An arginine on a helix, with a small alanine three residues before it and a serine-rich strand nearby, is the most distinctive feature of this site. It belongs to an archaeal transcription regulator, the AsnC/Lrp ligand binding domain-containing protein, and the binder is a nanobody. Nothing was measured in a laboratory: structures were computed, and each effect was called from how a structure prediction model rated the interface.

Target: MAEAYVLINCDLGTEDGVIKELKSISGVSEVKGVFGVYDVIAKVNAPSESDIKKVIAKIRSMSSIKSSLTMMVIEGQGD

Starting nanobody: QVQLQESGGGLVQPGGSLRLSCAASGTIFSLNSMGWYRQAPGKERELVASIESIGFAVYAESVEGRFTISRDNVKNTLYLQMNSLKPEDTAMYYCRDGENNSWGQGTQVTVSS

Co-folded model of the target and the binder:
């Protein structure tokens, strides 16, 4: 299984709707609103890195998302 | 005042290639998530490809393996290399700066024999 964390900025006032929609996407296992430079963090799990990219493409199709930063998890590091 | 100007569209035969460019000004291009979107007649605008500021790229399933998004942060230019073009790729192609919610005017791509 591959894993990634996606930091997301969205249009002002759309955070609750973005969070709900993110939770409905297959492969998105956790979504949290956060404070700081980004508005939302999402955890993505999928069978492969290629499948992670498909999930992120669905995320980027949402019109309320302004930008994102994707961090692929390095398996085994920090165990 | 972000300005985005697309170019490189045209008429091409099935199986052909085109390279789209989007020149950006009025923004700190290197910090922005950028994308290519397209809209065919009678359809909703859809994501084709998106690239993060640090180069992570994603694609719509319909174009994966055929299209490549890239950015040149020195020239403030976004590219879309389109190979193995199909009639269903016919659309107006738009460049988007997501950080500024800015769109270009579009460049037409037509794939027909």
């Amino acid at each position: 299984m591959a894993e990634a964390y996606v930091l997301i900025n969205c249009d002002l006032g759309t955070e609750d709707g973005v969070i709900k929609e993110l939770k409905s996407i297959s492969g998105v296992s956790e979504v949290k609103g956060v404070f700081g430079v980004y508005d939302v963090i999402a955890k993505v799990n999928a069978p492969s890195e290629s499948d992670i990219k498909k999930v992120i493409a669905k995320i980027r199709s949402m019109s309320s998302i302004k930008s994102s930063l994707t961090m692929m998890v390095i398996e085994g590091q920090g165990d | 005042q972000v300005q985005l100007q697309e170019s490189g569209g045209g008429l091409v035969q099935p199986g052909g290639s085109l390279r789209l460019s989007c020149a950006a000004s009025g923004t700190i291009f290197s910090l922005n998530s950028m994308g290519w979107y397209r809209q065919a007649p009678g359809k909703e605008r859809e994501l084709v490809a998106s690239i993060e500021s640090i180069g992570f790229a994603v694609y719509a399933e319909s174009v994966e393996g055929r299209f490549t998004i890239s950015r040149d942060n020195v020239k403030n230019t976004l590219y879309l290399q389109m190979n193995s073009l199909k009639p269903e790729d016919t659309a107006m192609y738009y460049c988007r700066d997501g950080e500024n919610n800015s769109w270009g005017q579009g460049t037409q791509v037509t794939v027909s024999s």

Numbering runs sequentially along each chain, not by an antibody scheme. The arginine is the target's Arg60. In the starting model, the binder's Ser50 hydrogen-bonded to it and Leu47 lay against it. Binder Phe56 and Val58 covered the helix around Lys53 and Ile56, while Glu52 and Ser33 met the strand from Ser67 to Thr70. In CDR3, Arg96 and Glu99 reached Ile65, Lys66 and Ser67. Each mutant below was built on the incumbent, the best design up to that point.

The first mutant changed serine 33 to aspartate, in CDR1. Predicted binding was improved, and this became the incumbent. Ser33 had touched target Ser67 and hydrogen-bonded through its side chain to the backbone of Ser68. Asp33 kept both contacts and added a salt bridge with Arg60, though Arg96 and Glu99 each lost a hydrogen bond. The new pairing of opposite charges probably outweighed those losses.

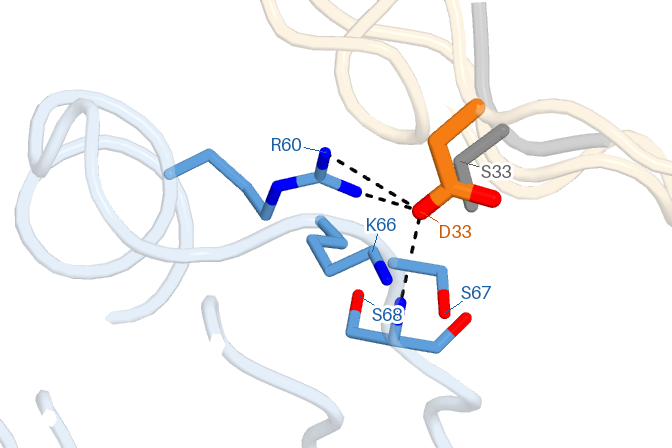
Serine 33 to aspartate, with the old side chain gray, the new one orange and target residues Arg60, Lys66, Ser67 and Ser68 blue. Dashes in these pictures mark polar contacts in a single prediction; the description keeps to bonds found in a majority of the models.

Next came phenylalanine 56 to methionine, in CDR2. This mutant came out behind in the prediction, so the incumbent stayed. Phe56 had rested against Lys53, Ile56, Thr70 and Met72 of the target; Met56 kept only Ile56 and Thr70. Methionine is greasy but not aromatic, and the loss of the flat ring may explain the thinner coverage.

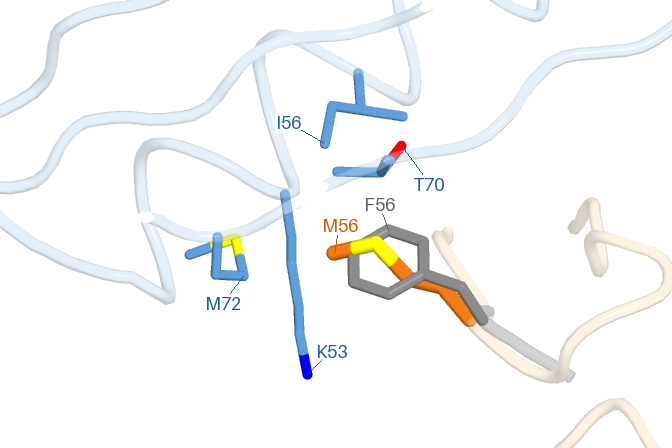
Phenylalanine 56 to methionine, beside target residues Lys53, Ile56, Thr70 and Met72.

Another mutant paired aspartate 33 to glutamate with glycine 98 to phenylalanine, in CDR3. The modelled interaction got weaker, and the incumbent was kept. Asp33 had its salt bridge with Arg60 and its bond to the Ser68 backbone, while Gly98 only grazed Ile65 and Lys66. The mutant's placement was too uncertain to read contacts from, so the result could not be assigned to either change.

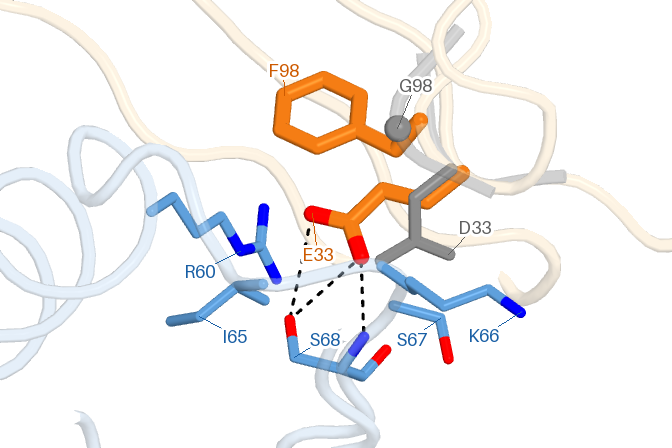
Aspartate 33 to glutamate and glycine 98 to phenylalanine, with target residues Arg60, Ile65, Lys66, Ser67 and Ser68.

Then phenylalanine 56 was changed to tyrosine. Predicted binding was reduced, leaving the incumbent in place. Tyr56 still lay against target Lys53, Ile56 and Thr70 but lost Met72, while Arg96 gained a side-chain hydrogen bond to the backbone of Ile65. Tyrosine keeps the ring but adds a polar hydroxyl, which may suit this largely greasy patch less well.

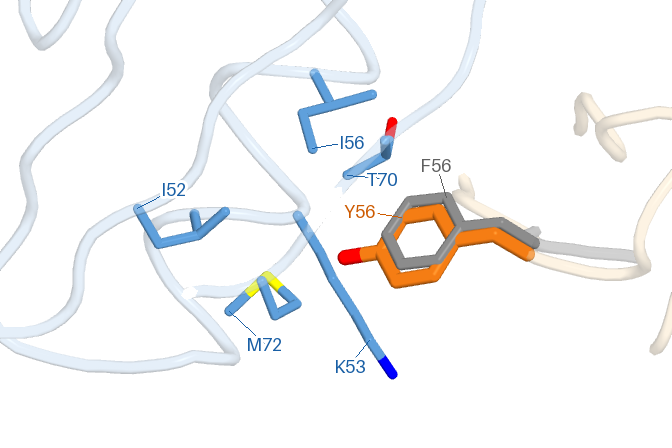
Phenylalanine 56 to tyrosine, with target residues Ile52, Lys53, Ile56, Thr70 and Met72.

The following mutant carried glutamate 99 to alanine, in CDR3. It came out behind in the prediction, and the incumbent did not change. Glu99 had shared a backbone-to-backbone hydrogen bond with target Lys66, and Ala99 made the same one. The change removed a charged side chain, but the listed contacts do not explain the drop.

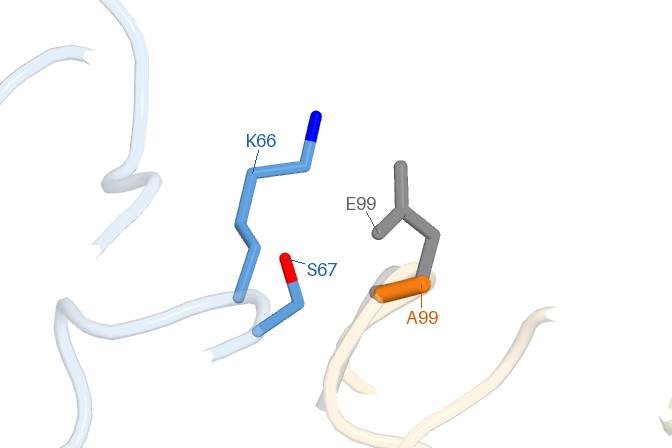
Glutamate 99 to alanine, near target residues Lys66 and Ser67.

In CDR2, glutamate 52 was changed to tyrosine. The modelled interaction got much weaker; the incumbent remained. Glu52 had hydrogen-bonded to Ser68 and Thr70 of the target, including the Thr70 backbone, and had also lain against Leu69. No dependable placement came back for Tyr52. A likely reason is that tyrosine is bulkier and lacks the carboxylate that served those bonds.

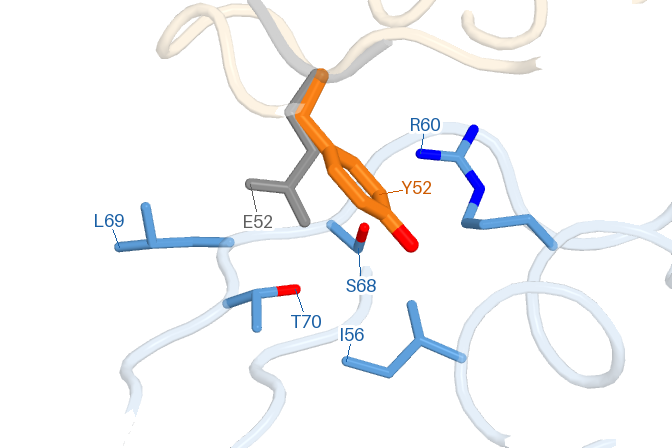
Glutamate 52 to tyrosine, laid onto the earlier design's pose, with target residues Ile56, Arg60, Ser68, Leu69 and Thr70.

Two changes came together next: aspartate 33 to asparagine and glutamate 52 to aspartate. Predicted binding was reduced, and the incumbent held. Asn33 kept Ser67 and the Ser68 backbone but lost Arg60. Asp52 formed its own salt bridge with Arg60 and kept its bond to the Thr70 backbone, yet lost its bonds to the Ser68 and Thr70 side chains. The backbones of Ser50 and Phe56 gained bonds to Arg60, Ser50 lost its packing there, and Glu99 gained a bond to Ser67. Aspartate's shorter side chain may have cost contact with the strand, but the two effects were not separated.

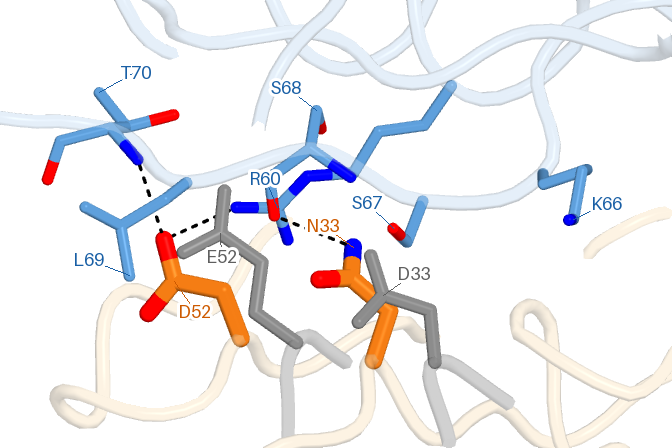
Aspartate 33 to asparagine and glutamate 52 to aspartate, with target residues Arg60, Lys66, Ser67, Ser68, Leu69 and Thr70.

Valine 58, also in CDR2, was changed to arginine. This mutant came out far behind in the prediction, so the incumbent stood. Val58 had nestled against Lys53, Ile56 and Ala57 on the target's helix. The model could not settle on a position for Arg58. A long, positive side chain beside Lys53 was probably a poor substitute for a compact, greasy one.

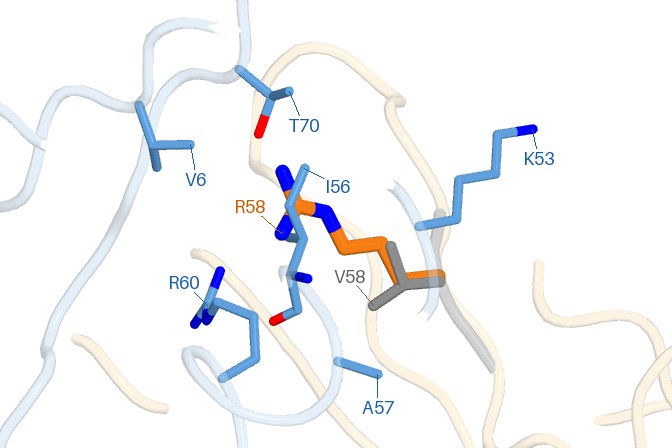
Valine 58 to arginine, laid onto the earlier design's pose, with target residues Val6, Lys53, Ile56, Ala57, Arg60 and Thr70.

The next change was glutamate 99 to tyrosine. The modelled interaction got weaker, and the incumbent was retained. Tyr99 preserved the backbone-to-backbone bond with target Lys66 and even added side-chain contact with that lysine. The contacts therefore offer no reason for the loss.

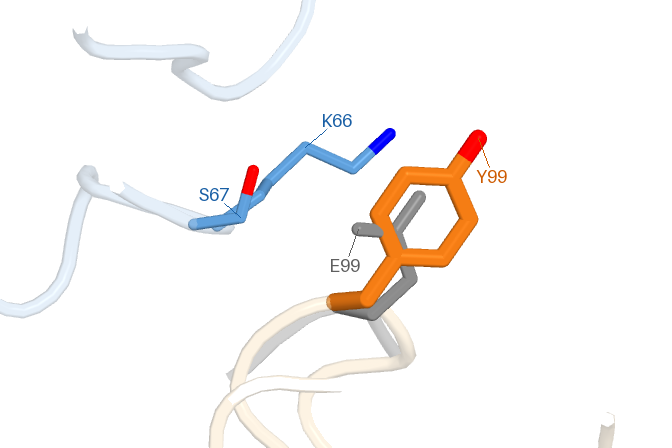
Glutamate 99 to tyrosine, near target residues Lys66 and Ser67.

Aspartate 33 to glutamate then appeared with glycine 98 to aspartate. Predicted binding was reduced, with no change of incumbent. The starting contacts were those of Asp33 with Arg60, Ser67 and Ser68, and the faint touch of Gly98 on Ile65 and Lys66. Again the modelled position was unreliable, so neither the contacts nor the pairing could show which change did the harm.

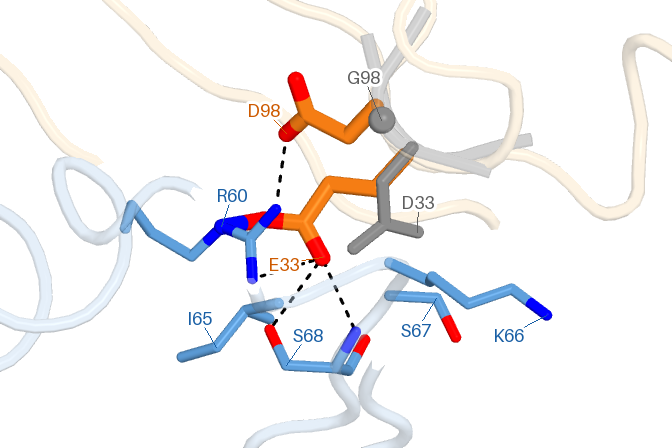
Aspartate 33 to glutamate and glycine 98 to aspartate, with target residues Arg60, Ile65, Lys66, Ser67 and Ser68.

A further CDR2 mutant combined isoleucine 54 to proline with phenylalanine 56 to tyrosine. It came out far behind in the prediction, and the incumbent survived. Ile54 had covered target Leu69, and Phe56 its usual helix and strand residues; neither replacement was placed reliably. Tyrosine 56 alone had caused a smaller drop, so proline, which stiffens the backbone, may have added to the damage.

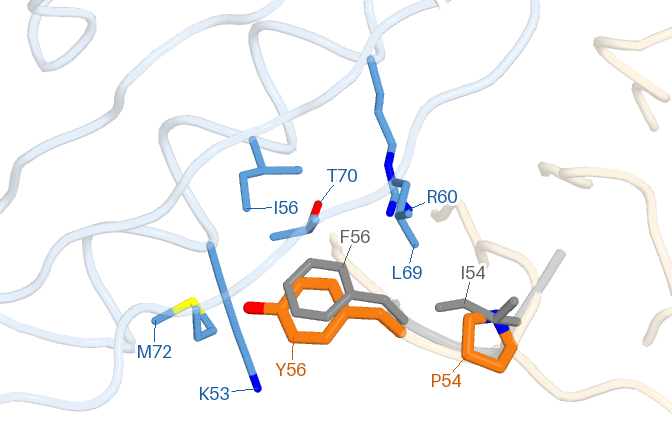
Isoleucine 54 to proline and phenylalanine 56 to tyrosine, with target residues Lys53, Ile56, Arg60, Leu69, Thr70 and Met72.

Glycine 98 to phenylalanine was then tried alone. Predicted binding was greatly improved, and this mutant became the incumbent. Where Gly98 had scarcely met the target, Phe98 lay against Lys66. Ser50 lost its packing against Arg60, and Glu99 its backbone bond to Lys66. The large aromatic surface probably more than repaid those losses. The result also suggests that glutamate 33 was the burden when these two changes were paired.

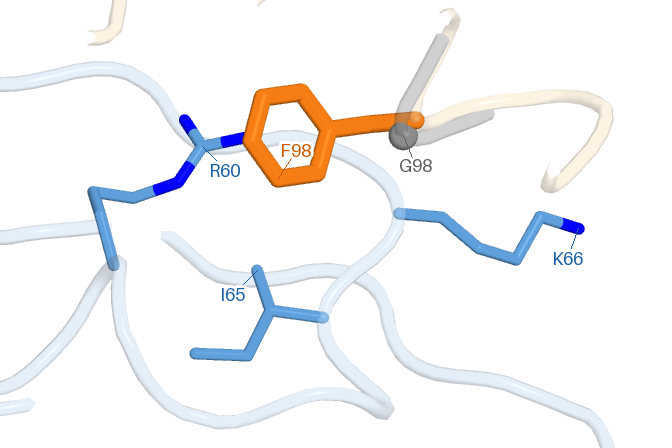
Glycine 98 to phenylalanine, with target residues Arg60, Ile65 and Lys66.

On this new background, glutamate 99 was changed to arginine. The modelled interaction got much weaker, so the incumbent was kept. Glu99 now formed a salt bridge with target Lys66, and arginine reversed the charge that made it. With no trustworthy position for Arg99, the contacts could not confirm why the mutant fell.

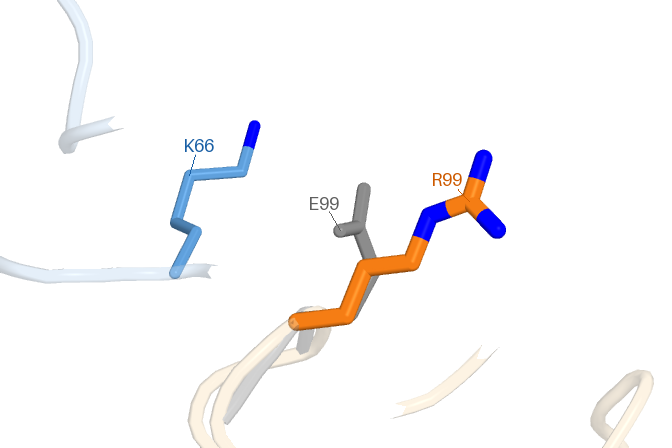
Glutamate 99 to arginine, laid onto the earlier design's pose, near target residue Lys66.

Aspartate 33 was next changed to leucine. Far behind in the prediction, this mutant left the incumbent untouched. Leu33 still touched Arg60 and Ser67 but lost the salt bridge and the bond to the Ser68 backbone. Ser50 and Glu52 gained contacts with Arg60, while Glu52 lost its bond to Ser68 and Arg96 its bond to the Ser63 backbone. Leucine has neither charge nor polar groups in its side chain, which probably explains much of the loss.

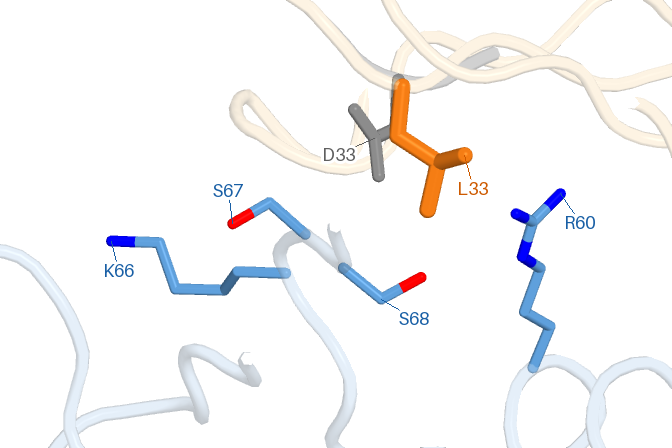
Aspartate 33 to leucine, with target residues Arg60, Lys66, Ser67 and Ser68.

The next mutant changed phenylalanine 98 to isoleucine. Predicted binding was reduced, and the incumbent stayed. Ile98 still lay against target Lys66, and Glu99 regained its backbone-to-backbone bond there. Isoleucine's smaller, non-aromatic side chain probably gave the lysine less to rest on.

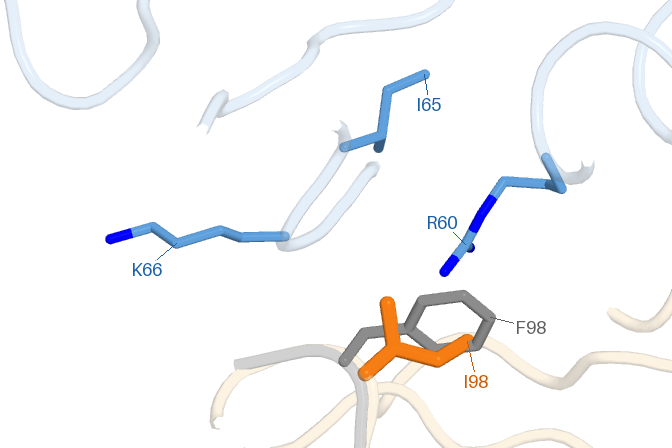
Phenylalanine 98 to isoleucine, with target residues Arg60, Ile65 and Lys66.

Phenylalanine 98 to glutamine was then joined by glutamate 99 to alanine. The modelled interaction got much weaker, with the incumbent unchanged. Gln98 touched Ile65 and Lys66 and hydrogen-bonded to the Ile65 backbone; Ala99 lost the salt bridge but made a backbone bond to Lys66. Ser50 regained contact with Arg60 as Leu47 lost it. Losing the aromatic ring may have mattered, but the shares of the two changes remain unknown.

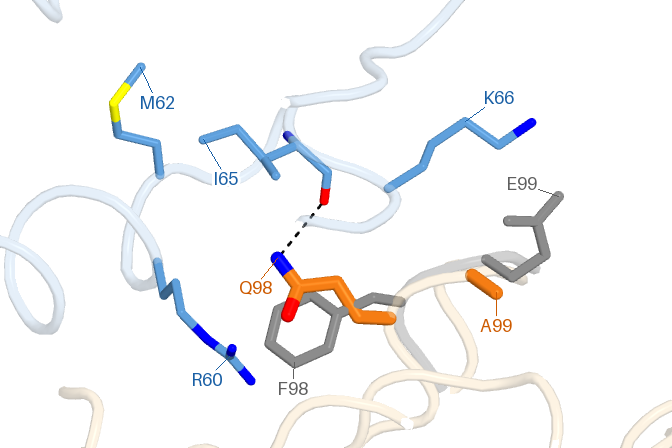
Phenylalanine 98 to glutamine and glutamate 99 to alanine, with target residues Arg60, Met62, Ile65 and Lys66.

Glutamate 52 was changed to phenylalanine. This came out far behind in the prediction, and the incumbent remained. Glu52 still held Ser68 and Thr70 by hydrogen bonds, and Phe52 could not be placed with confidence. A greasy ring cannot make the bonds of a carboxylate, the likeliest reason for the fall.

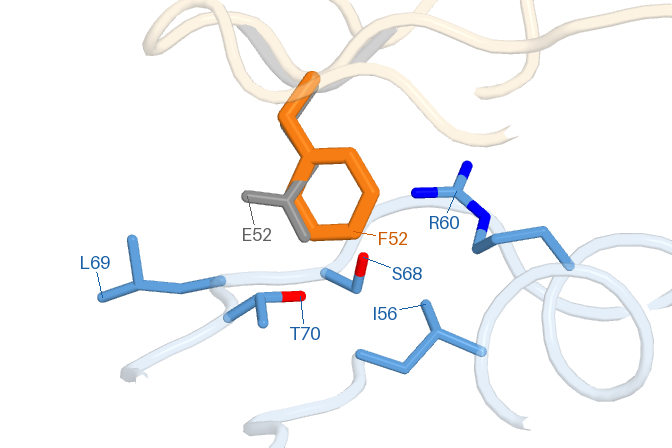
Glutamate 52 to phenylalanine, laid onto the earlier design's pose, with target residues Ile56, Arg60, Ser68, Leu69 and Thr70.

Phenylalanine 56 to serine followed. Predicted binding was greatly reduced, so the incumbent stood. Phe56 had covered Lys53, Ile56, Thr70 and Met72, and the model gave no firm position for Ser56. Serine is small and polar, probably too slight to fill the space of an aromatic ring.

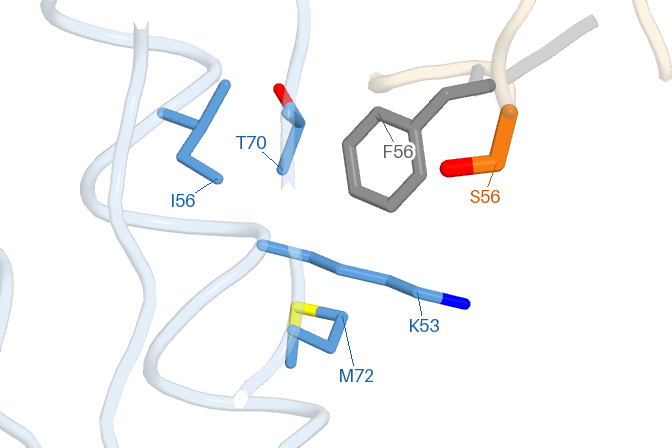
Phenylalanine 56 to serine, laid onto the earlier design's pose, with target residues Lys53, Ile56, Thr70 and Met72.

Another pair joined tyrosine 59 to aspartate, in CDR2, with glutamate 99 to arginine. Predicted binding was improved, and the mutant became the incumbent. Residue 59 made only faint contact with Ala57 before and after. Arg99 gave up the salt bridge and merely brushed Lys66, while Val58 lost its contact with Arg60. The contacts do not explain the gain. Arginine 99 alone had fared far worse on the same background, so its partner seems to have mattered, but aspartate 59 was never tested alone.

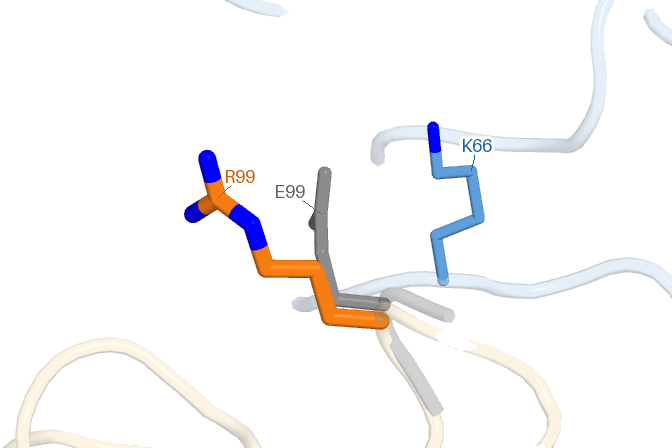
Glutamate 99 to arginine, near target residue Lys66.

That mutant was the overall best, predicted to bind far more strongly than the starting design. It carried aspartate 33, phenylalanine 98, aspartate 59 and arginine 99.

Final nanobody: QVQLQESGGGLVQPGGSLRLSCAASGTIFSLNDMGWYRQAPGKERELVASIESIGFAVDAESVEGRFTISRDNVKNTLYLQMNSLKPEDTAMYYCRDFRNNSWGQGTQVTVSS

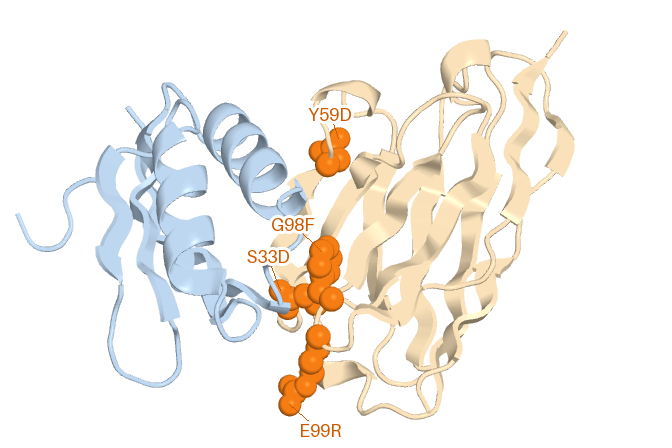
The whole final complex, with the target pale blue, the binder pale orange and the side chains that differ from the start shown as orange spheres.

For this target, the predictions favored a binder that answers Arg60 with a short acidic side chain at position 33. Leucine there fared far worse; asparagine and glutamate appeared only in losing pairs, so the case against them is less direct. Position 52 favored glutamate, which bonds to Ser68 and Thr70: aromatic replacements were heavily penalized, and aspartate lost ground only alongside another change. Position 56 favored phenylalanine over methionine, tyrosine and serine, to cover Lys53, Ile56, Thr70 and Met72. Position 58 favored compact, greasy valine against the helix, and arginine there is best avoided. Isoleucine 54 is worth keeping over Leu69, although proline was tried only with another change. At position 98, a large aromatic side chain against Lys66 was favored over glycine and isoleucine, with glutamine doubtful because it came paired. Position 99 remains unsettled: alanine and tyrosine lost ground on the earlier background, and arginine did well only with aspartate 59. That pair is best kept together until each change has been examined alone.